# Substitutions in a minibinder for an Imm26 family immunity protein

Target, an Imm26 family immunity protein from Bacteroidales: MKKIKLKEGDILSFEIAPQLFGFAKVLAKVKLGDAIEVYDYFGICQNDYKKALISLPLFEQPIILDGYSIFWKRVVKNWDVVGRDENFRFNEMDRAKVKFKYGVPGLFKLIDLNGVSYPNVSQEEAVKYPDYSPYNNQAVLRRINFLLDKRKIKD

Starting minibinder, 71 residues: MKLKGLSAEEVVEKLKKKLLEEVEKGKDIEDVANELRAHVYEEFEDEDAAEYILFVLAKFFNFLMILNDNQ

Computed backbone of the complex, before any changes:
């Protein structure tokens, strides 16, 4: 499979089950990977990404995808680039709102998508943020399946 | 790096050592971590073992990030 260097605004498809696709948009390129928005839309057509673009986000905040493994090294086969949002912008203020925690209990810091680290935060505040760690394919699929299963139970 | 035939624990220790060594040489911690994750994915057939290895590596990476901030 061909190496792909992801760009801001690229629209991704990923096969979560046979003939069922999820979609995401690349928001920003960061050192640890590619910040993506995963959409609350799933379709049977890989090229039907425009419906995803008008859908709500699936997750509470963007995640960092391991784009190096998935698109550069092509270690899995169920992801593709299917389009691009040419007008998309994710400026410094947008990037600063997306934060992750790193460190150990009792000594946490936050880092944003600009790579800016913040002063130490309390344990109580830190637990509100996801770990500074990229998602691989399995992590994305497991998180989505967990959320979709949770909806079925609620319904 | 040779990971074939190693237990998950042996792989984890080898990757922690490699990450620390490369960072001590002045390489970017995030770049090294990216390469090590891809290497695990390429070399490991057991998905559950690979996920465990990557989880532990991520925790160690988080620890090294905070240590590196003090440099």
């Amino acid at each position: 499979m061909k190496k792909i260097k992801l760009k801001e605004g690229d629209i991704l498809s990923f096969e979560i089950a046979p003939q069922l696709f999820g979609f995401a948009k690349v928001l920003a390129k960061v050192k640890l990977g590619d910040a993506i928005e995963v959409y609350d839309y799933f379709g049977i057509c890989q090229n039907d990404y425009k419906k995803a673009l008008i859908s709500l986000p699936l997750f509470e905040q963007p995640i960092i995808l391991d784009g190096y493994s998935i698109f550069w090294k092509r270690v899995v086969k169920n992801w593709d680039v299917v389009g691009r949002d040419e007008n998309f912008r994710f400026n410094e203020m947008d990037r600063a709102k997306v934060k992750f925690k790193y460190g150990v209990p009792g000594l946490f810091k936050l880092i944003d998508l600009n790579g800016v680290s913040y002063p130490n935060v309390s344990q109580e505040e830190a637990v509100k943020y996801p770990d500074y760690s990229p998602y691989n394919n399995q992590a994305v699929l497991r998180r989505i399946n967990f959320l979709l299963d949770k909806r079925k139970i609620k319904d | 790096m040779k990971l074939k035939g190693l237990s998950a624990e042996e792989v984890v220790e080898k990757l922690k050592k490699k990450l620390l060594e490369e960072v001590e040489k002045g390489k970017d911690i995030e770049d090294v971590a990216n390469e090590l994750r891809a290497h695990v994915y390429e070399e490991f057939e057991d998905e559950d073992a690979a996920e465990y290895i990557l989880f532990v590596l991520a925790k160690f990476f988080n620890f090294l990030m905070i240590l590196n901030d003090n440099q």

The binder's helix 2 lies against target Lys31, Leu32, Asp66 and Tyr68, while helix 3 reaches target Tyr102, Gly103 and Lys109. Both meet the target loop from Asp131 to Asn136. All structures and outcomes here are model predictions, untested by experiment. Each variant is compared with the template, the best design so far.

## N34F, E51K, F63L, I66V

What do these substitutions in helices 2 and 3 do? Predicted binding is reduced. Binder Phe34 trades a hydrogen bond to the target's Lys31 backbone for packing against Tyr68, and the shorter Val66 misses target Leu107. Either loss may contribute.

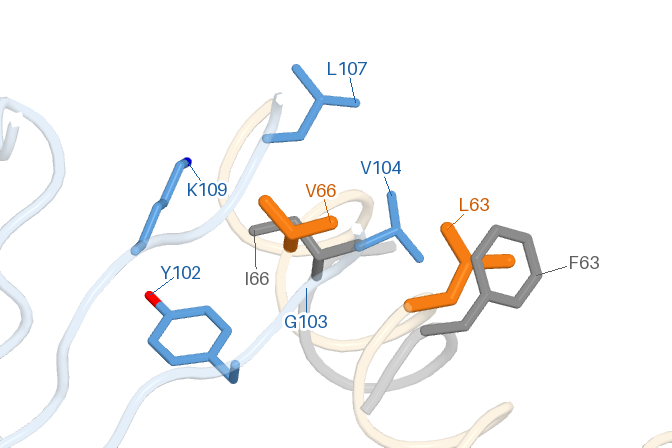
I66V and F63L (old side chains gray, new orange) beside target Tyr102, Val104 and Leu107 (blue). Each close-up shows one of several predicted models, with close polar atoms joined by dashes; the text follows the consensus of the predictions, so the two can differ.

## D28S, E30M

What if two acids near the start of helix 2 become neutral? The variant is expected to be a far weaker binder. Binder Ser28 loses the salt bridge to target Lys31, while Met30 preserves packing but drops the hydrogen bond to target Tyr132. Polar partners seem useful here.

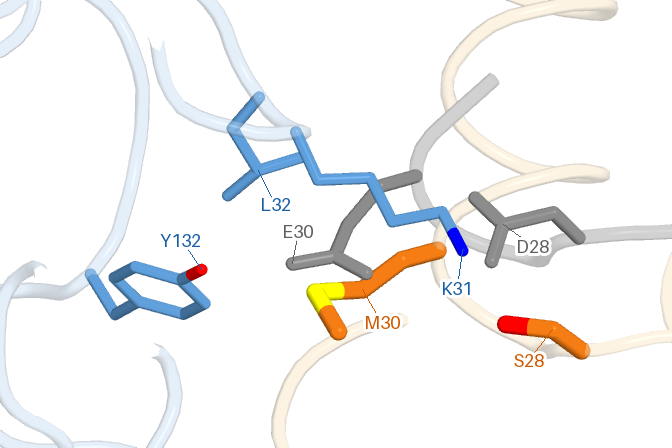
E30M and D28S with target Lys31, Leu32 and Tyr132.

## K18R, E30H

How does histidine at 30 fare alongside arginine in helix 1? Predicted binding is improved, and this becomes the template. Binder Arg18 has no lasting target contact. His30 keeps glutamate's contacts, including the hydrogen bond to target Tyr132. Its ring may fit better, but the contacts alone do not explain the gain.

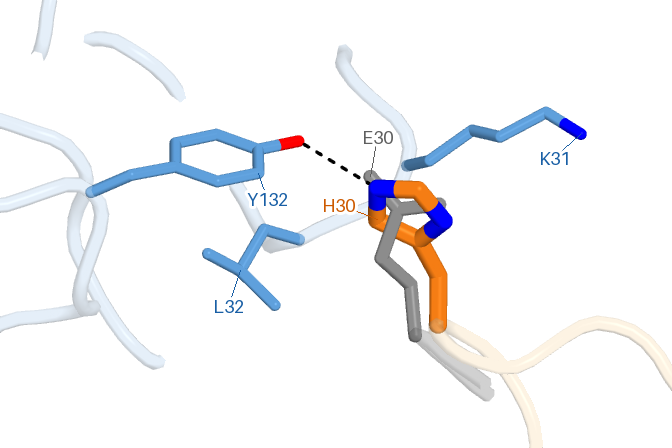
E30H with target Lys31, Leu32 and Tyr132.

## E45D, A50V, A58G, N68Q

What follows from altering helix 3 and the preceding loop? The variant comes out ahead in the prediction, and all four substitutions carry forward. Binder Asp45 and Val50 now graze target Lys73 and Asn136 respectively, and binder Asp69 adds packing against target Lys109. No single cause stands out.

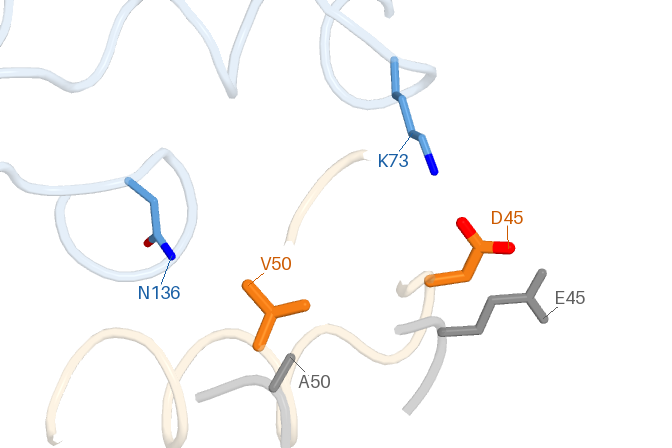
E45D and A50V near target Lys73 and Asn136.

## Y41R, F63L, I66Y, D69P

What if position 41 changes along with the end of helix 3? The variant is predicted to bind more weakly. Binder Arg41 exchanges tyrosine's contacts with target Asp66, Ser69 and Asn136 for Val75. Binder Pro69 loses the hydrogen bond to target Tyr102 and salt bridge to Lys109, and may distort the helix.

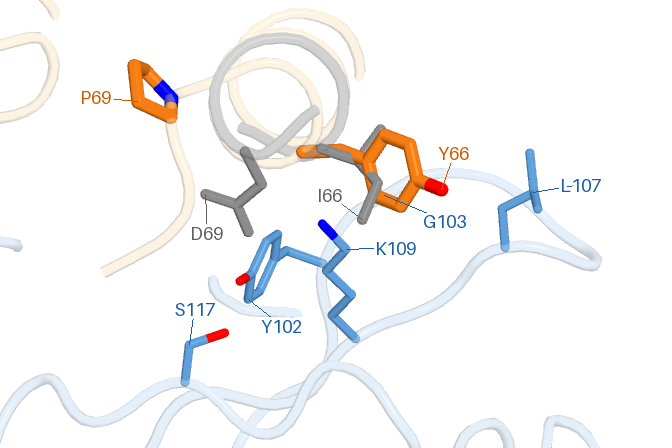
I66Y and D69P with target Tyr102, Leu107 and Lys109.

## E47L, L54H, F61W, D69L

How do these four helix 3 substitutions fare? Predicted binding is greatly reduced. Binder Leu69 still touches target Tyr102 but lacks aspartate's polar bonds, and binder Ile66 loses contact with target Lys109. The binder's Trp61 retains phenylalanine's partners, though its bulk may fit poorly.

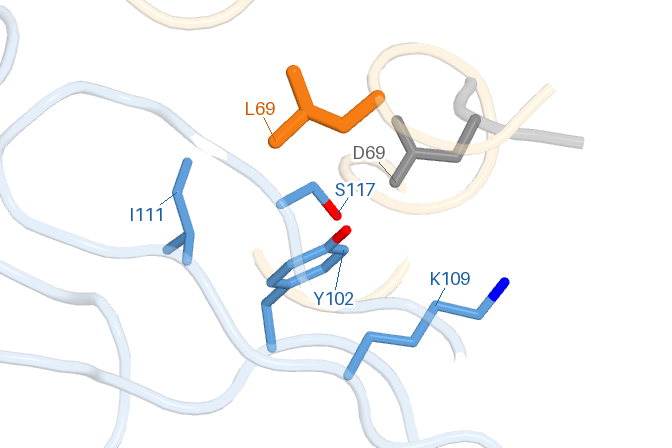
D69L with target Tyr102, Lys109 and Ile111.

## L20V, A33L, E47P, L54F

What happens when all three helices change? The variant is predicted to bind more tightly and becomes the template. Binder Leu33 now brushes target Leu32 and Pro134. Pro47 loosens contact with target Gln138 and grazes Trp72, while binder Phe54 just reaches target Asp66. Binder Tyr41 and Glu42 also gain target Met1, suggesting a subtly adjusted fit.

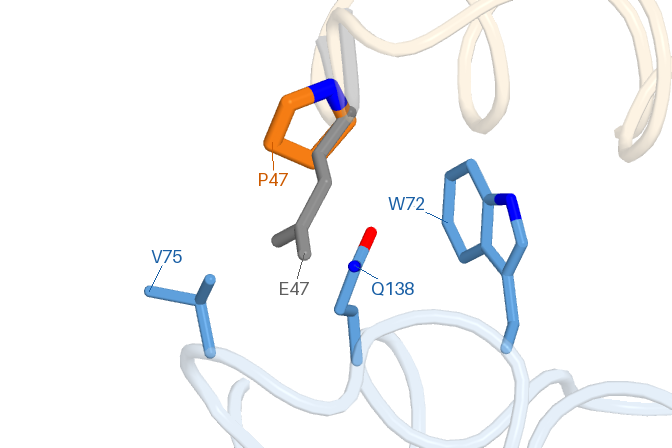
E47P near target Trp72, Val75 and Gln138.

## N34D, K59L, N62D, N70S

What does a more negative binding face do? The variant falls far behind in the prediction. Binder Leu59 loses the salt bridge to target Asp131, and Asp62 loses hydrogen bonds to the backbones of target Gly103 and Tyr132. These losses plausibly outweigh binder Asp34's new bonds to target Lys3 and Tyr68.

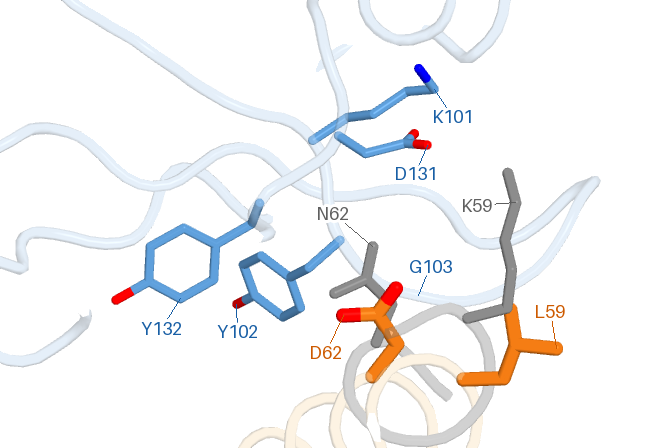
N62D and K59L with target Gly103, Asp131 and Tyr132.

## H30N, P47S, E51S, N62D

How does the binder respond to small polar residues at these four positions? It is expected to bind far more weakly, and no reliable binding arrangement emerges. N62D is again a suspect, since aspartate lacks asparagine's side-chain hydrogen bond donor and would sit near target Asp131, but its effect is not isolated.

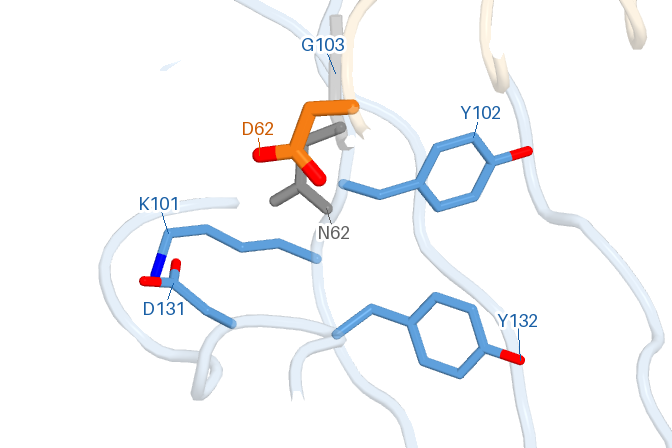
N62D with target Tyr102, Gly103, Asp131 and Tyr132.

## F44L, E51G, I66V, D69V

What if helix 3 loses two acids while positions 44 and 66 shrink? Predicted binding is essentially unchanged, so the template stays. Binder positions 51 and 69 give up salt bridges to target Arg142 and Lys109, while binder Leu44 gains a backbone hydrogen bond to target Trp72. The bridges may be dispensable, or their loss offset.

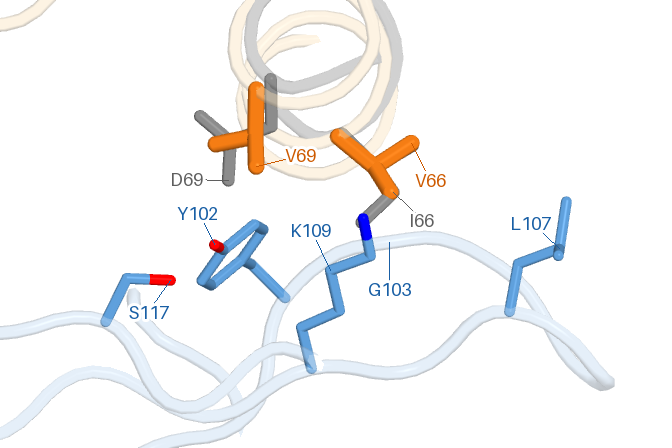
I66V and D69V with target Tyr102, Leu107 and Lys109.

## L33F, F61H, I66V, D69P

What comes of a new ring in helix 2 and three helix 3 substitutions? Predicted binding drops sharply. Binder His61 still meets target Leu32 and Tyr132, but is more polar than phenylalanine and may suit them less. Binder Pro69 again gives up aspartate's contacts, another possible cost.

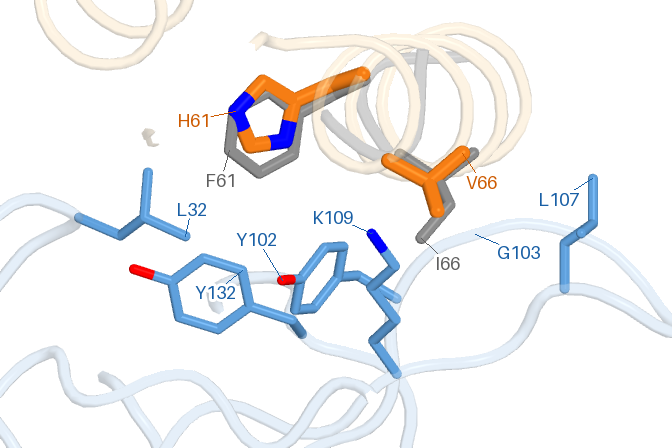
I66V and F61H with target Leu32, Tyr102 and Tyr132.

## A38L, Y41E, E51K, M65L

How do these changes of size and charge fare? The variant is expected to be a much weaker binder, and cannot be placed reliably on the target. In the template, Ala38 sits against target Tyr68, where leucine might crowd. Binder Tyr41 hydrogen bonds to target Asp66, which glutamate could repel.

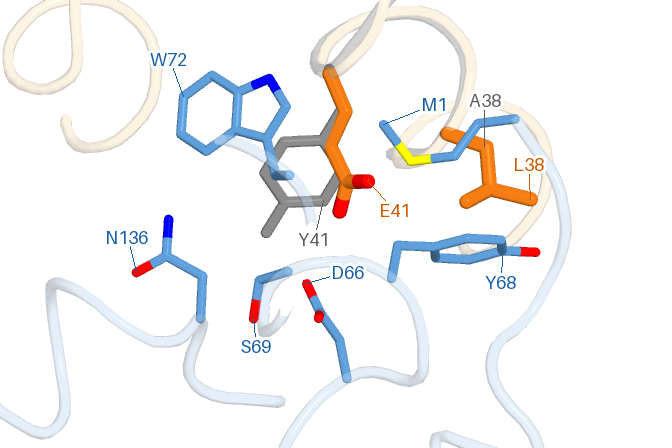
Y41E and A38L, overlaid on the template's pose, with target Asp66, Tyr68 and Trp72.

## D28Q, L33M, F44Y, D48I

What if positions 28 and 48 lose their charge while 33 and 44 also change? Predicted binding is reduced. Salt bridges from binder Asp28 to target Lys31 and from binder Asp48 to target Arg142 disappear, a likely cost. Binder Tyr44, like phenylalanine, only skims target Trp72.

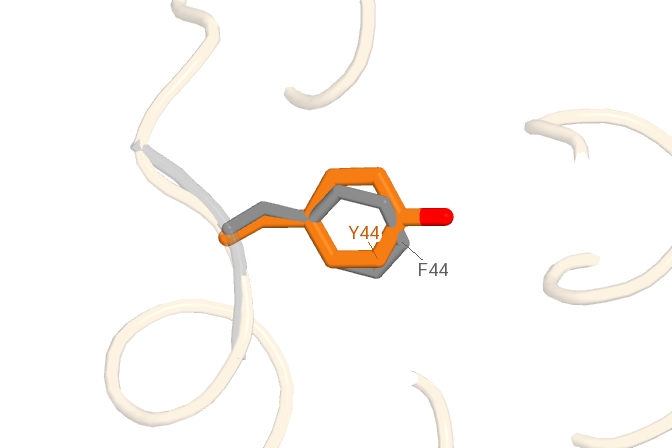
F44Y, with no target residue close enough to draw.

## H39E, F44L

What does this pair in helix 2 and the following loop do? The prediction is about level, and the template is retained. Binder position 39 remains off the interface. Leu44 brushes target Trp72 and Arg74, and new backbone hydrogen bonds from binder Tyr41 and Glu42 to that arginine bring no evident benefit.

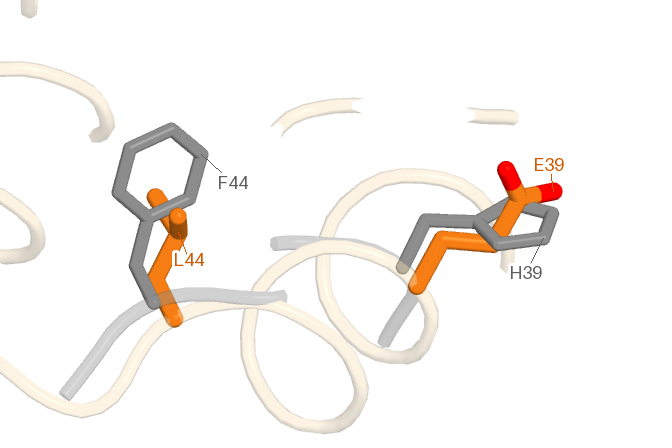
F44L and H39E, with no target residue near enough to show.

## E51L, F63M

How do leucine and methionine fare in helix 3? Predicted binding is about the same, and neither is kept. Binder Leu51 replaces a salt bridge to target Arg142 with packing against that residue and target Gln138, perhaps an even trade. Binder Met63 maintains contact with target Val104.

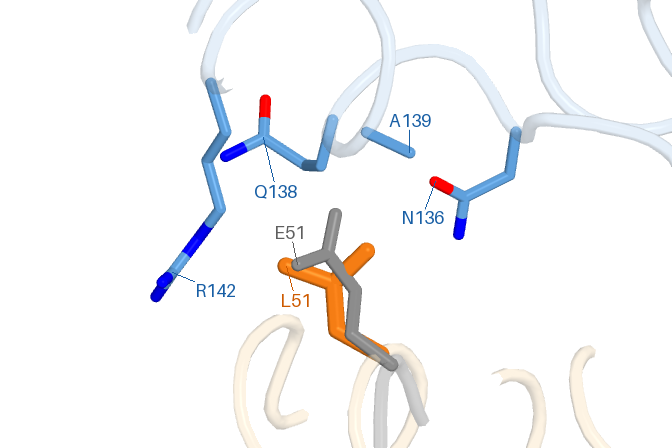
E51L with target Gln138, Ala139 and Arg142.

## N34P, Y41F

What if helix 2 gains a proline and loses a hydroxyl? The variant comes out behind in the prediction. Binder Pro34 loses the hydrogen bond to the target's Lys31 backbone and may bend the helix. Binder Phe41 loses hydrogen bonds to target Asp66 and Trp72. Either substitution could be responsible.

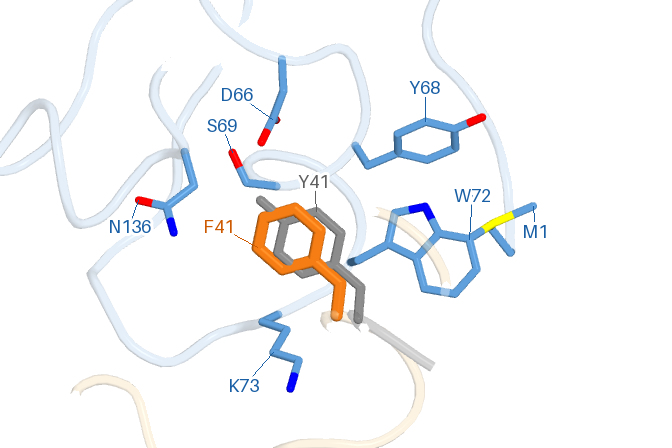
Y41F with target Asp66, Tyr68, Ser69 and Trp72.

## R37E, E51K, F54L, K59M

What follows when two charges reverse, another vanishes and a ring is removed? The variant is predicted to bind far more weakly, with no dependable placement on the target. Template residues Arg37, Glu51 and Lys59 pair with target Asp66, Arg142 and Asp131 respectively, so lost charge complementarity is a plausible cause.

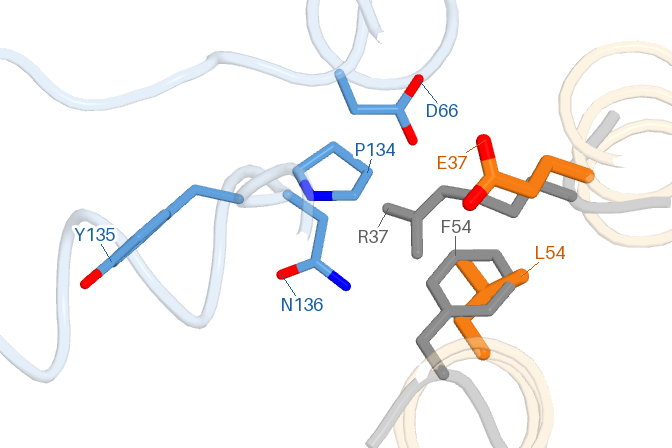
R37E and F54L with target Asp66, Pro134 and Asn136.

## The final design

The best design carries K18R, L20V, E30H, A33L, E45D, E47P, A50V, L54F, A58G and N68Q, and is predicted to bind far more tightly than the starting minibinder.

Final sequence: MKLKGLSAEEVVEKLKKRLVEEVEKGKDIHDVLNELRAHVYEEFDDPDAVEYIFFVLGKFFNFLMILQDNQ

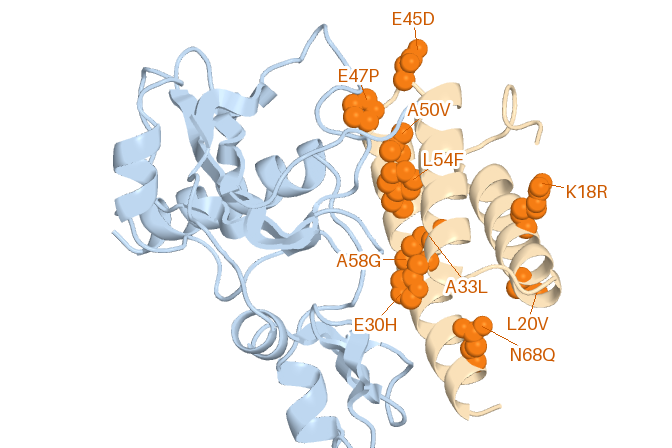
The final complex, with the target pale blue, the binder pale orange and side chains that differ from the start as orange spheres.

## What this target wants from a binder

Because substitutions come in groups, these preferences are inferences. Around binder helix 2, the predictions favor an acid at 28 for target Lys31, histidine at 30 for target Tyr132, and asparagine at 34 for the target backbone. They also favor a small Ala38 against target Tyr68, with binder Arg37 and Tyr41 both engaging target Asp66.

On helix 3, they favor Asp48 and Lys59 opposite target Arg142 and Asp131, phenylalanine at 61 against target Leu32 and Tyr132, and asparagine at 62 for hydrogen bonding to the target backbone. The binder's hydrophobic Met65 and Ile66 cover target Tyr102. Binder positions 44, 51 and 63 appear more tolerant, and valine can replace Asp69 in one combination.

The predictions disfavor combinations that put acids at binder positions 37, 41 or 62, lysine at 51 or proline at 34 or 69, as well as those that replace Phe61 or remove the charge at 28 or 59.